The target is the large ribosomal subunit protein uL6 from a member of the Patescibacteria group, a component of the ribosome's large subunit; the chain used here may be one domain of it.

Target sequence: MSRIGKTPIDLPQGVTASLSGSLLKVVGPKGNLTLKVPESLAVTITGNVITVKISGSDPILNQVYGLTRTLIQNAVTGLTRGWEKTVELVGVGYKVSGGGSEVTLLVGFTHPVKVTAPPSVTFQIKDNTKIIISGIDKMLVGEVAARLRAIKPPEPYKGKGVRYLGEIVRKKAGKAVKAVGAPA

The binder is a 72-residue minibinder, and it starts as follows.

Starting design: DNTKILQMIVRMNEEELERVKRELRELVEEIEREGLARAAAVVLPYSGGGLFVVTLYADSEEALEELKEIVQ

Co-folded model of the target and the binder:
């Protein structure tokens, strides 16, 4: 069985990559990121092009190849454009303040909730109700957004809480308490 | 920004996954509590098959290496 080379990954201007043993380092305008490449994959860097090939026969290597390619592409995007995700506070009196490395949420608890950004992540506040989470790593941005949402997940009746921007919150119809009618 | 980011693709069963998640959480908390470095770790599943992406973040090489040893 022969494997046809997969679509190469083209590095945009401002992004370089280098390989040291199994460590692929990708460097761009927003920083750098290192990926440990499994030894059963062969990575070749020629000019501005990264090629990844499977060099073993284990069936799981197709999945590992696909994931490796995705991680490299995500790194390139993160190091150039960046990744961002927005969460929104919904509810009367709910608001957020801060920015940069820390935000403070007022979401109906007795005391404010402070959240510190992990390394490489920044917060931007919009309209006192939206938090834009930005970073070079897609996974960390997603994790931070999930942590913020978990502080006060949207409730199922009015959707009050912290939600992802554009999230569809499944809502229950307000239950009308009906008196049971007398039997006819 | 001096943050170092290391990503790894790791194959783990459920027992290994729980150990790695617990130990990474505990070490990140210890590093942050001591105030000598900043750190974070993320473990996300890749659709089935027991594959995970582990991403480690630290602003010191020493902290990064300690986190990395947990994933071995």
């Amino acid at each position: 069985m022969s494997r046809i080379g997969k679509t190469p990954i083209d590095l945009p201007q401002g992004v370089t990559a280098s390989l040291s043993g199994s460590l692929l380092k990708v460097v761009g305008p927003k920083g750098n990121l290192t990926l440990k490449v499994p030894e059963s994959l062969a990575v070749t860097i020629t000019g501005n092009v990264i090629t990844v090939k499977i060099s073993g026969s284990d069936p799981i290597l197709n999945q590992v190849y696909g994931l490796t390619r995705t991680l490299i592409q995500n790194a390139v995007t993160g190091l150039t454009r960046g990744w961002e995700k927005t969460v929104e506070l919904v509810g009367v009196g709910y608001k957020v303040s801060g920015g940069g490395s820390e935000v403070t949420l007022l979401v109906g608890f007795t005391h404010p909730v402070k959240v510190t950004a992990p390394p490489s992540v920044t917060f931007q506040i919009k309209d006192n109700t939206k938090i834009i989470i930005s970073g070079i790593d897609k996974m960390l941005v997603g994790e931070v957004a999930a942590r913020l949402r978990a502080i006060k997940p949207p409730e199922p009746y009015k959707g009050k809480g912290v939600r992802y921007l554009g999230e569809i919150v499944r809502k229950k119809a307000g239950k009308a308490v009906k008196a049971v009618g007398a039997p006819a | 920004d001096n943050t170092k980011i290391l990503q790894m693709i790791v194959r783990m069963n459920e027992e290994e996954l729980e150990r790695v998640k617990r130990e990474l959480r505990e070490l990140v908390e210890e590093i942050e509590r001591e105030g000598l470095a900043r750190a974070a770790a993320v473990v996300l599943p890749y659709s089935g098959g027991g594959l995970f992406v582990v991403t480690l973040y630290a602003d010191s090489e020493e902290a990064l290496e300690e986190l990395k040893e947990i994933v071995q």

Nothing described here has been made or tested in a laboratory: structures and rankings alike are computed, and every statement about binding is a prediction.

In the starting model, the binder's first strand runs along a target strand. Binder Ile5 and Gln7 make backbone-to-backbone hydrogen bonds there, Ile5 with the target's Thr34 and Gln7 with its Thr34 and Lys36. Ile5 also rests against the target's Leu33 and Ile136, while Gln7 hydrogen-bonds to its Asp137. Binder Ile9, Tyr46, Leu51 and Val53 cover a greasy helical patch around the target's Leu67. Val42, Leu44 and Tyr57 face a second helix, near its Met139 and Leu140. At the edge, the Arg38 side chain hydrogen-bonds to the backbone of the target's Ala117, and Thr3 sits against its Pro119 and Ser120. This design is the first incumbent, and each step below is compared with the incumbent of the moment.

Step 1 is p.Ile5Lys + p.Leu44Ala + p.Tyr57Arg. In the incumbent, Ile5 lies against the target's Leu33 and Ile136, Leu44 covers its Met139, and Tyr57 hydrogen-bonds to its Asp137 while resting on its Leu140. The triple mutant is strongly disfavored by the calculation, and the incumbent stays. The model offers no trustworthy pose, so no new contacts can be read. Two greasy side chains are lost or cut short and two positive charges arrive, which probably suits a largely nonpolar surface badly, but the three mutations cannot be separated.

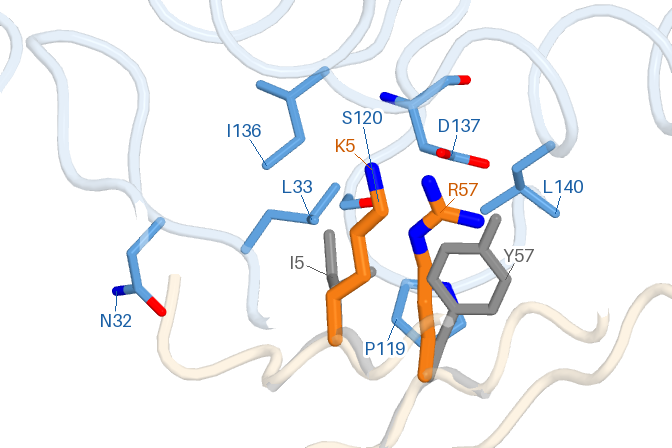
Close-up of p.Ile5Lys and p.Tyr57Arg laid onto the earlier pose, with old side chains gray, new ones orange and target residues blue, including Leu33, Ile136, Asp137 and Leu140. In every panel, a dashed line is a polar contact in that particular model; the discussion ignores those that don't recur across predictions.

Step 2 is p.Val53Phe, alone. Val53, on the third strand, nestles among the target's Leu67, Leu71 and Met139. With phenylalanine the design ranks far lower, and the incumbent is kept. The new ring still meets all three target residues, and binder Leu51 even gains contact with Leu67, so the contact list does not explain the drop. Sheer size is a plausible culprit: a large ring may crowd a place that valine fills neatly.

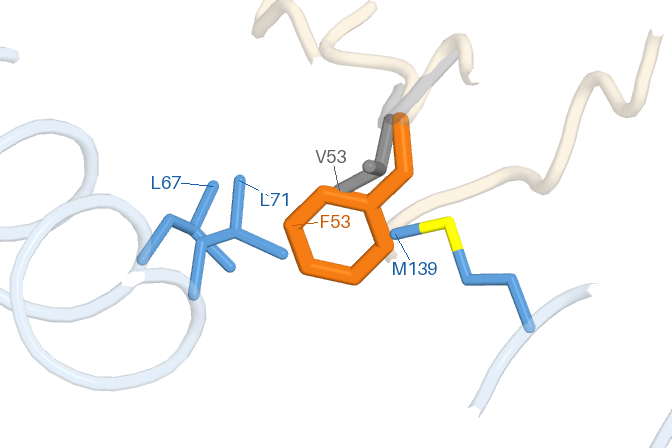
Close-up of p.Val53Phe with the target's Leu67, Leu71 and Met139.

Step 3 is p.Ala40Val + p.Tyr46Phe + p.Tyr57Ile. Ala40 only grazes the target's Pro118 and Pro119; Tyr46 rests on its Gln63 and Leu67; Tyr57 holds its Asp137 by a hydrogen bond and lies on its Leu140. The calculation puts this combination far below the incumbent, which remains in place. Once more the predicted complex is too uncertain to read. Isoleucine cannot replace tyrosine's hydrogen bond to Asp137, a likely handicap, though the other two mutations may contribute.

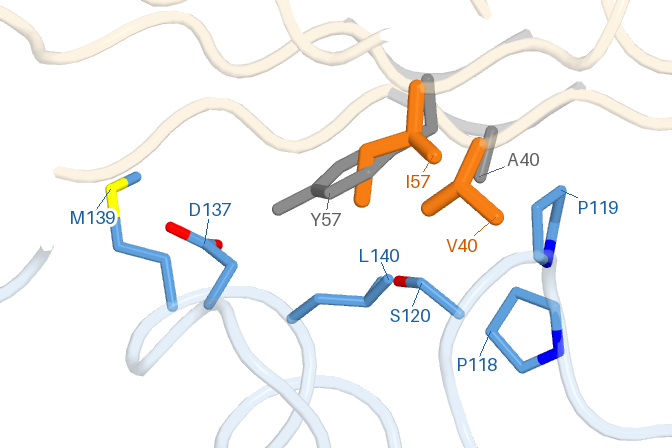
Close-up of p.Tyr57Ile and p.Ala40Val laid onto the earlier pose, with the target's Pro118, Pro119, Asp137 and Leu140.

Step 4 is p.Tyr57Arg by itself, at the same third-strand tyrosine that bonds to the target's Asp137 and covers its Leu140. It is heavily disfavored by the calculation, and the incumbent is unchanged. No dependable pose emerges. This single mutation is enough to cause a large loss. Arginine's positive charge could in principle suit Asp137, so charge matching alone seems not to make up for the missing aromatic ring.

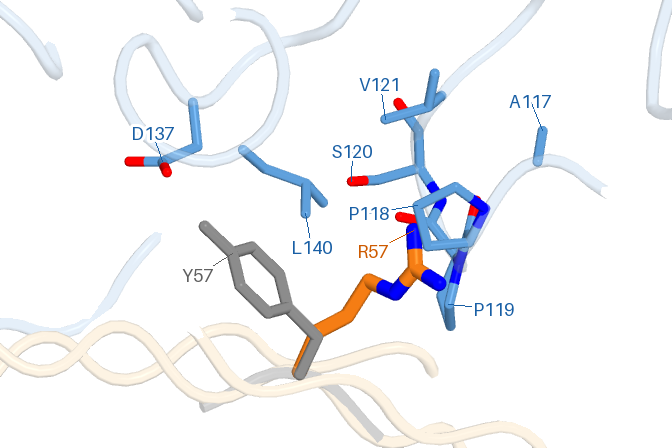
Close-up of p.Tyr57Arg laid onto the earlier pose, with the target's Pro119, Asp137 and Leu140.

Step 5 is p.Tyr46Phe, alone. Tyr46 sits in the loop between the second and third strands, against the target's Gln63 and Leu67. The mutant ranks higher, and it becomes the incumbent, carrying Phe46 forward. Phe46 still lies on Leu67 but no longer contacts Gln63. The contacts therefore do not account for the gain; what can be said is that the aromatic ring, the part suited to a greasy leucine, is kept.

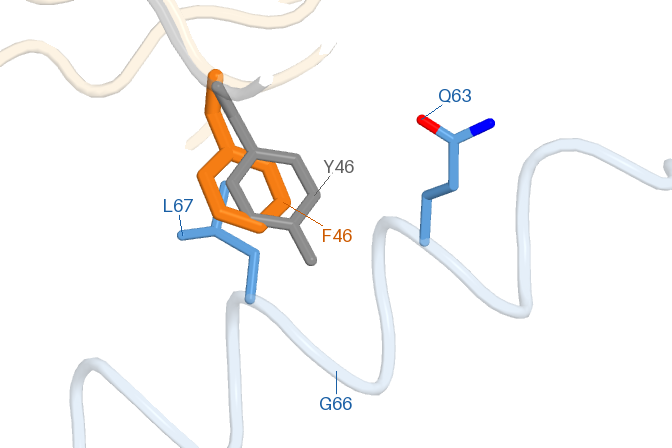
Close-up of p.Tyr46Phe with the target's Gln63, Gly66 and Leu67.

Step 6 is p.Ile9Leu + p.Arg11Pro + p.Ala40Leu. Ile9 touches the target's Pro38, Leu67, Thr68 and Leu71, Arg11 lies along its Ile60, and Ala40 skims its Pro118 and Pro119. The set ranks lower, a plain loss, and the incumbent holds. Leu9 keeps Pro38 and Leu67 and adds Val64, but gives up Thr68 and Leu71. Pro11 has no lasting contact, while Leu40 reaches Leu140. Elsewhere, binder Thr3 loses Ser120, Arg38 loses Pro119 and Val42 loses Glu143. Proline often disturbs strands, which may be part of the trouble; the combination does not say how much.

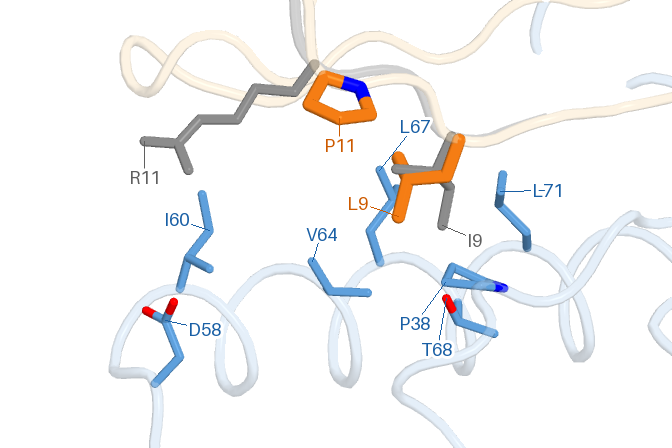
Close-up of p.Ile9Leu and p.Arg11Pro with the target's Ile60, Val64, Leu67, Thr68 and Leu71.

Step 7 is p.Ala40Asp + p.Leu51Tyr + p.Tyr57Phe. Ala40 has its faint contact with the target's two prolines, Leu51 covers its Ile60, Gln63 and Val64, and Tyr57 engages its Asp137 and Leu140. This version falls far behind in the ranking, leaving the incumbent as it was. The binding mode is again unresolved. Phe57 retains the ring but lacks the hydroxyl needed for a side-chain hydrogen bond to Asp137, a probable cost, though not one this trio isolates.

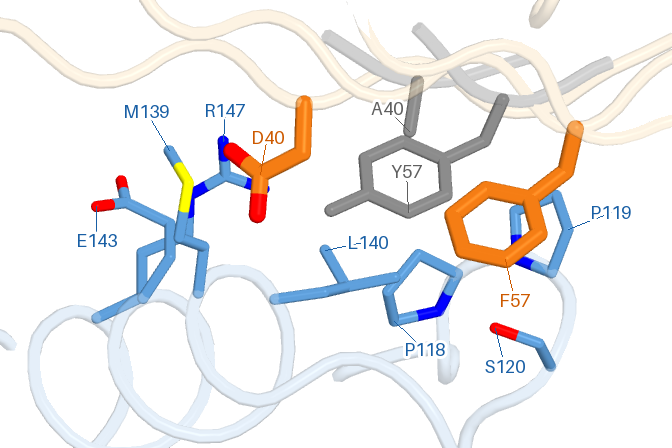
Close-up of p.Tyr57Phe and p.Ala40Asp laid onto the earlier pose, with the target's Pro118, Pro119, Met139 and Leu140.

Step 8 is p.Gln7Lys + p.Val42Leu + p.Leu51Ile. Gln7 contacts the target's Leu35 and Leu71 and hydrogen-bonds to its Asp137, besides its backbone bonds to Thr34 and Lys36. Val42 rests on Met139, Leu140 and Glu143, and Leu51 on Ile60, Gln63 and Val64. The combination is favored by the calculation and becomes the new incumbent, with all three mutations carried forward. Lys7 keeps the backbone bonds, lies against Leu33 and forms a salt bridge with Asp137. Leu42 keeps Met139 and Glu143; Ile51 merely grazes Leu67; Phe46 regains Gln63. A positive charge facing the acidic Asp137 may well help, but the gain belongs to the set.

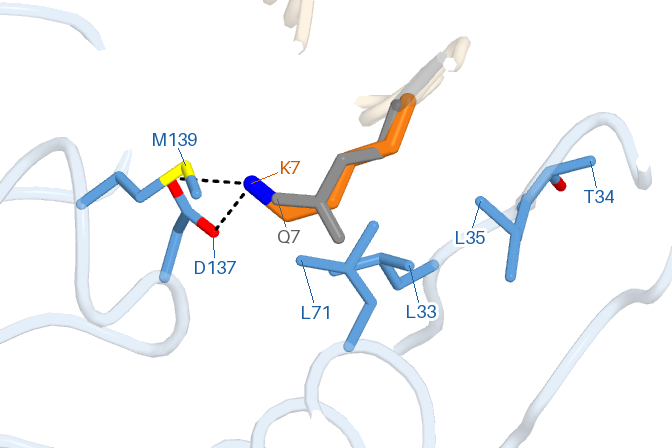
Close-up of p.Gln7Lys with the target's Leu33, Thr34, Leu35 and Asp137.

Step 9 is p.Glu14Arg + p.Leu44Thr + p.Phe46Tyr. Glu14, on the first helix, has no steady contact with the target; Leu44 covers its Met139, and Phe46 its Gln63 and Leu67. The result ranks far lower, so the incumbent survives. No pose is firm enough to show new contacts. Threonine is smaller and more polar than leucine, which may weaken the cover over Met139, but three mutations share the loss.

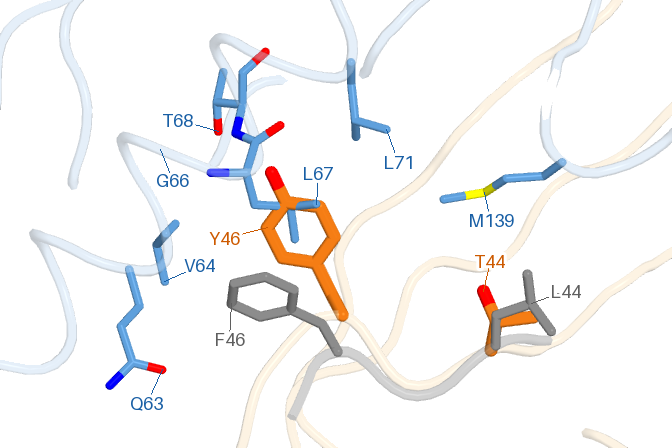
Close-up of p.Phe46Tyr and p.Leu44Thr laid onto the earlier pose, with the target's Gln63, Leu67 and Met139.

Step 10 is p.Asp1Ser + p.Ala40Ser + p.Phe46Tyr. Asp1 is free of the target, Ala40 lightly meets its Pro118 and Pro119, and Phe46 lies on its Gln63 and Leu67. The calculation neither favors nor disfavors the trio: it ranks about level, and the incumbent is retained. Ser1 makes a slight contact with the target's Lys30, Ser40 touches the same prolines as before, and Tyr46 keeps both partners. Such small changes in size and contact fit a nearly flat outcome.

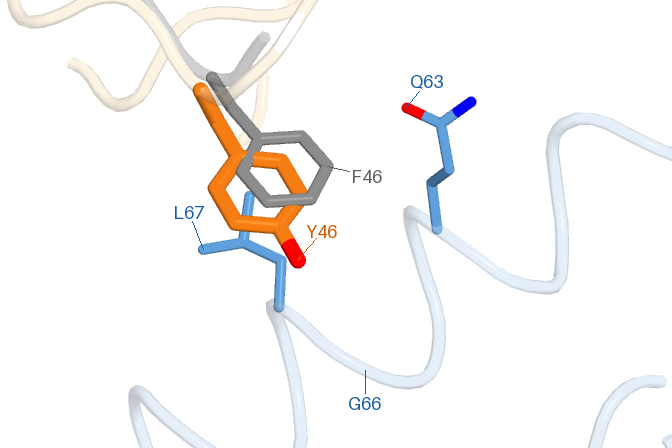
Close-up of p.Phe46Tyr with the target's Gln63, Gly66 and Leu67.

Step 11 is p.Ile5Arg + p.Ala39Met + p.Phe46Tyr. Ile5 is wedged against the target's Leu33 and Ile136, with its backbone bonded to Thr34; Ala39 hardly meets Pro119; Phe46 covers Gln63 and Leu67. The ranking drops steeply, and the incumbent stands. The model does not commit to a placement. A charged arginine is likely a poor substitute for isoleucine beside two greasy target residues, although the bulkier Met39 may also matter.

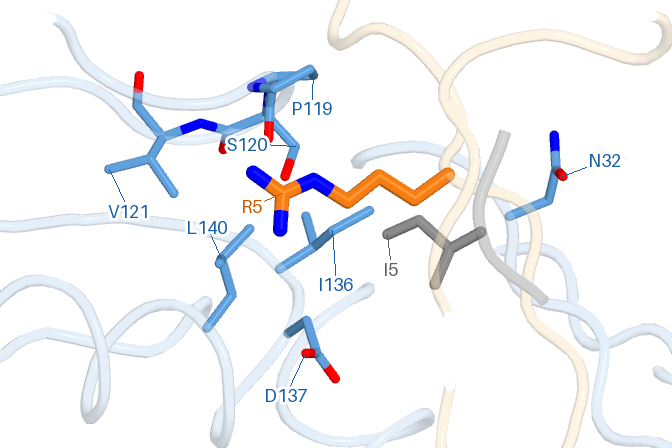
Close-up of p.Ile5Arg laid onto the earlier pose, with the target's Asn32, Ile136, Asp137 and Leu140.

Step 12 is p.Asp59Thr, alone. Asp59 lies in the loop after the third strand and has no steady contact with the target. Even so, the mutant is very strongly disfavored, and the incumbent remains. Thr59 touches nothing either, yet the whole binder shifts. Binder Thr3 swaps the target's Pro119 and Ser120 for Asn32 and Ile136, Leu44 gains Leu67, and Arg38 loses its hydrogen bond to the backbone of Ala117. Nothing at position 59 itself explains this.

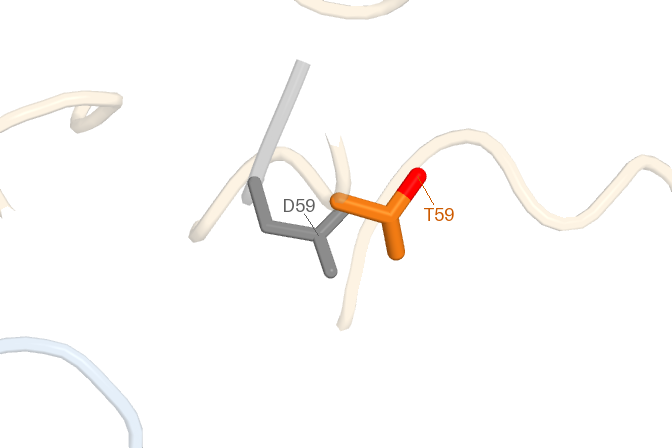
Close-up of p.Asp59Thr, the old binder laid onto the new pose, with no target residue near enough to be drawn.

Step 13 is p.Leu44Thr, alone, on the second strand where Leu44 covers the target's Met139. It ranks far below the incumbent, which is kept. No reliable pose is found. Here one mutation suffices for a large loss, and the likely reason is that threonine offers less greasy surface to Met139.

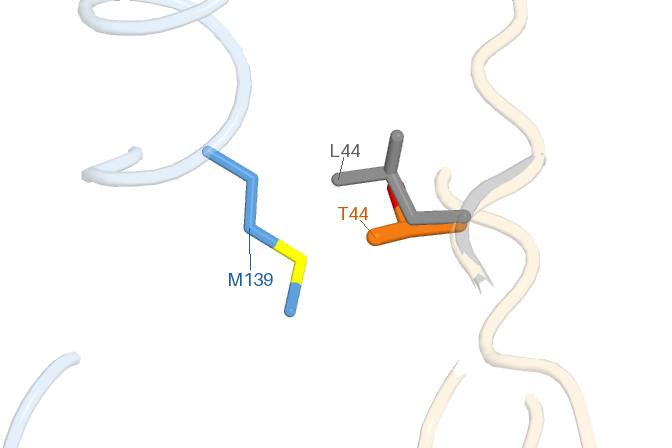
Close-up of p.Leu44Thr laid onto the earlier pose, with the target's Met139.

Step 14 is p.Thr3Ile + p.Ile5Ala + p.Phe46Ser. Thr3 rests on the target's Pro119 and Ser120, and its side chain hydrogen-bonds to the backbone of Ser120. Ile5 fills the space by Leu33 and Ile136, and Phe46 covers Gln63 and Leu67. The calculation disfavors the set by a wide margin, with no change of incumbent. Ile3 finds no stable partner; Ala5 keeps only its backbone bond to Thr34; Ser46 just reaches Leu67; Lys7 loses Leu33. Two large greasy side chains have shrunk, which probably costs much of the nonpolar contact, but the shares are unknown.

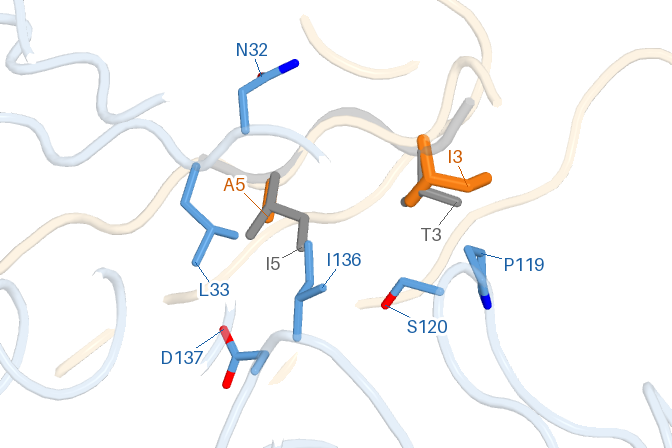
Close-up of p.Ile5Ala and p.Thr3Ile with the target's Leu33, Pro119, Ser120 and Ile136.

Step 15 is p.Phe46Tyr, now alone. Phe46 lies on the target's Gln63 and Leu67. The two versions rank about equally, so the incumbent keeps its phenylalanine. Tyr46 holds the same two residues. Nearby, binder Arg11 gains a salt bridge with the target's Asp58 and contact with Ile60, and Ile51 gains Gln63, yet these additions bring no clear predicted benefit. Either aromatic ring seems to serve in this background.

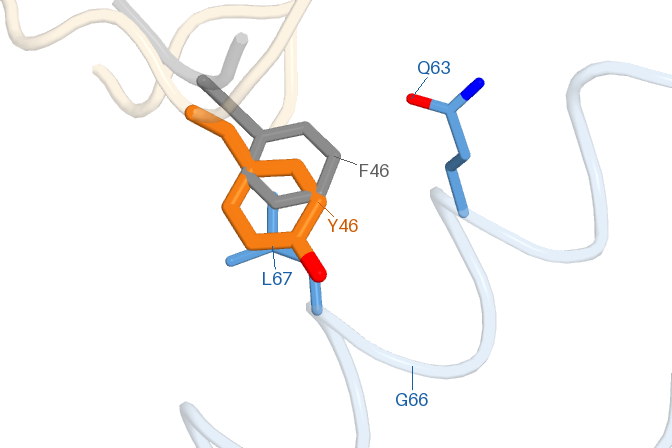
Close-up of p.Phe46Tyr with the target's Gln63, Gly66 and Leu67.

Step 16 is p.Arg11Phe + p.Leu42Asn + p.Val53Met. Arg11 lightly touches the target's Ile60, Leu42 rests on its Met139 and Glu143, and Val53 sits among Leu67, Leu71 and Met139. The triple mutant ranks far lower; the incumbent is untouched. Phe11 moves onto Val64, Asn42 hydrogen-bonds to Glu143 but loses Met139, and Met53 loses Leu67. Trading greasy contact for a polar one at position 42 may be a poor bargain, though the other mutations could be as costly.

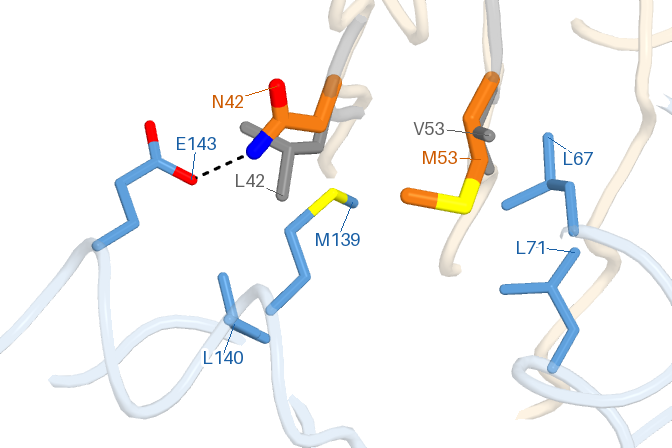
Close-up of p.Val53Met and p.Leu42Asn with the target's Leu67, Leu71, Met139 and Glu143.

Step 17 is p.Ile5Phe + p.Lys7Tyr + p.Ala40Leu. Ile5 holds the target's Leu33, Ile136 and Thr34, Lys7 pairs with its Asp137 and bonds along its strand, and Ala40 brushes its two prolines. The set is disfavored by a large margin, and the incumbent is not replaced. The binder moves, and all three new residues end up without steady target contact. Thr3 loses Pro119 and Ser120, Leu42 loses Met139, and Tyr57 gains Pro119. Added bulk and the lost positive charge may both contribute.

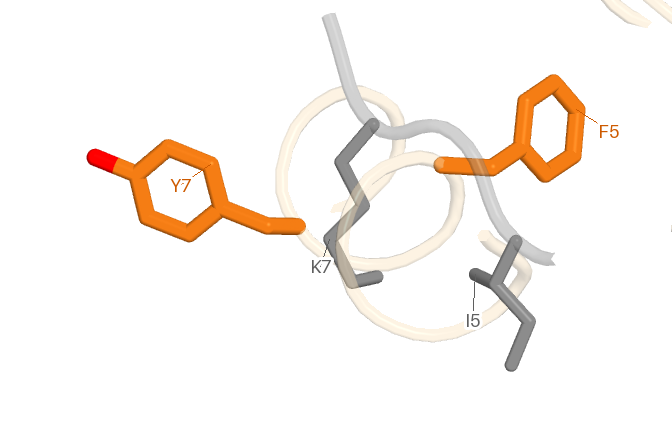
Close-up of p.Lys7Tyr and p.Ile5Phe, the old binder laid onto the new pose, with no target residue near enough to be drawn.

The best design overall is therefore the incumbent from step 8: the starting binder with p.Gln7Lys + p.Val42Leu + p.Tyr46Phe + p.Leu51Ile. It ranks far above the start, and its modelled interface is confident.

Final design: DNTKILKMIVRMNEEELERVKRELRELVEEIEREGLARAAALVLPFSGGGIFVVTLYADSEEALEELKEIVQ

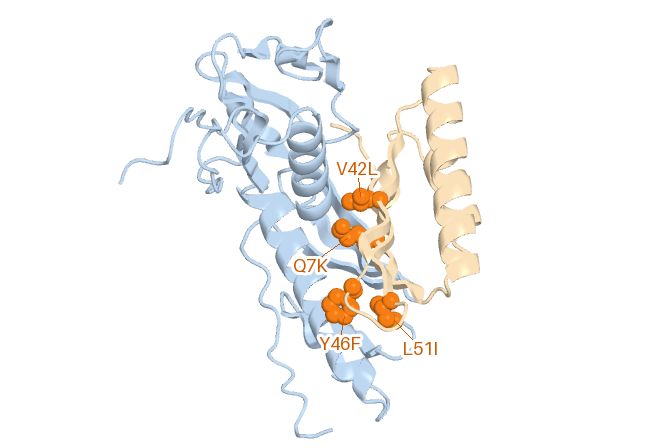
The whole final complex, target pale blue and binder pale orange, with the side chains that differ from the start as orange spheres.

What the predictions favor for this target is a strand laid along its Thr34 to Lys36 edge, with greasy side chains covering the helices beside it. The clearest lessons come from mutations tried alone. Position 44 wants leucine over the target's Met139, not threonine. Position 53 wants valine, not phenylalanine. Position 57 wants tyrosine rather than arginine; isoleucine and phenylalanine also appear only in losing sets, consistent with a need for both ring and hydroxyl near Leu140 and Asp137. Position 46 wants an aromatic ring by Leu67, and phenylalanine and tyrosine rank alike in the later background.

Other lessons are less certain because mutations came together. Isoleucine looks best at position 5, since every set replacing it with lysine, arginine, alanine or phenylalanine loses heavily. Lysine at position 7 is a sensible partner for Asp137, and leucine at position 42 suits Met139. Position 40 seems to prefer a small residue: serine sits in a neutral set, while valine, leucine and aspartate occur only in losing ones. The advice is to avoid charge in the greasy contacts and extra bulk where the fit is already close, and not to assume that a residue without target contact, such as Asp59, is free to change.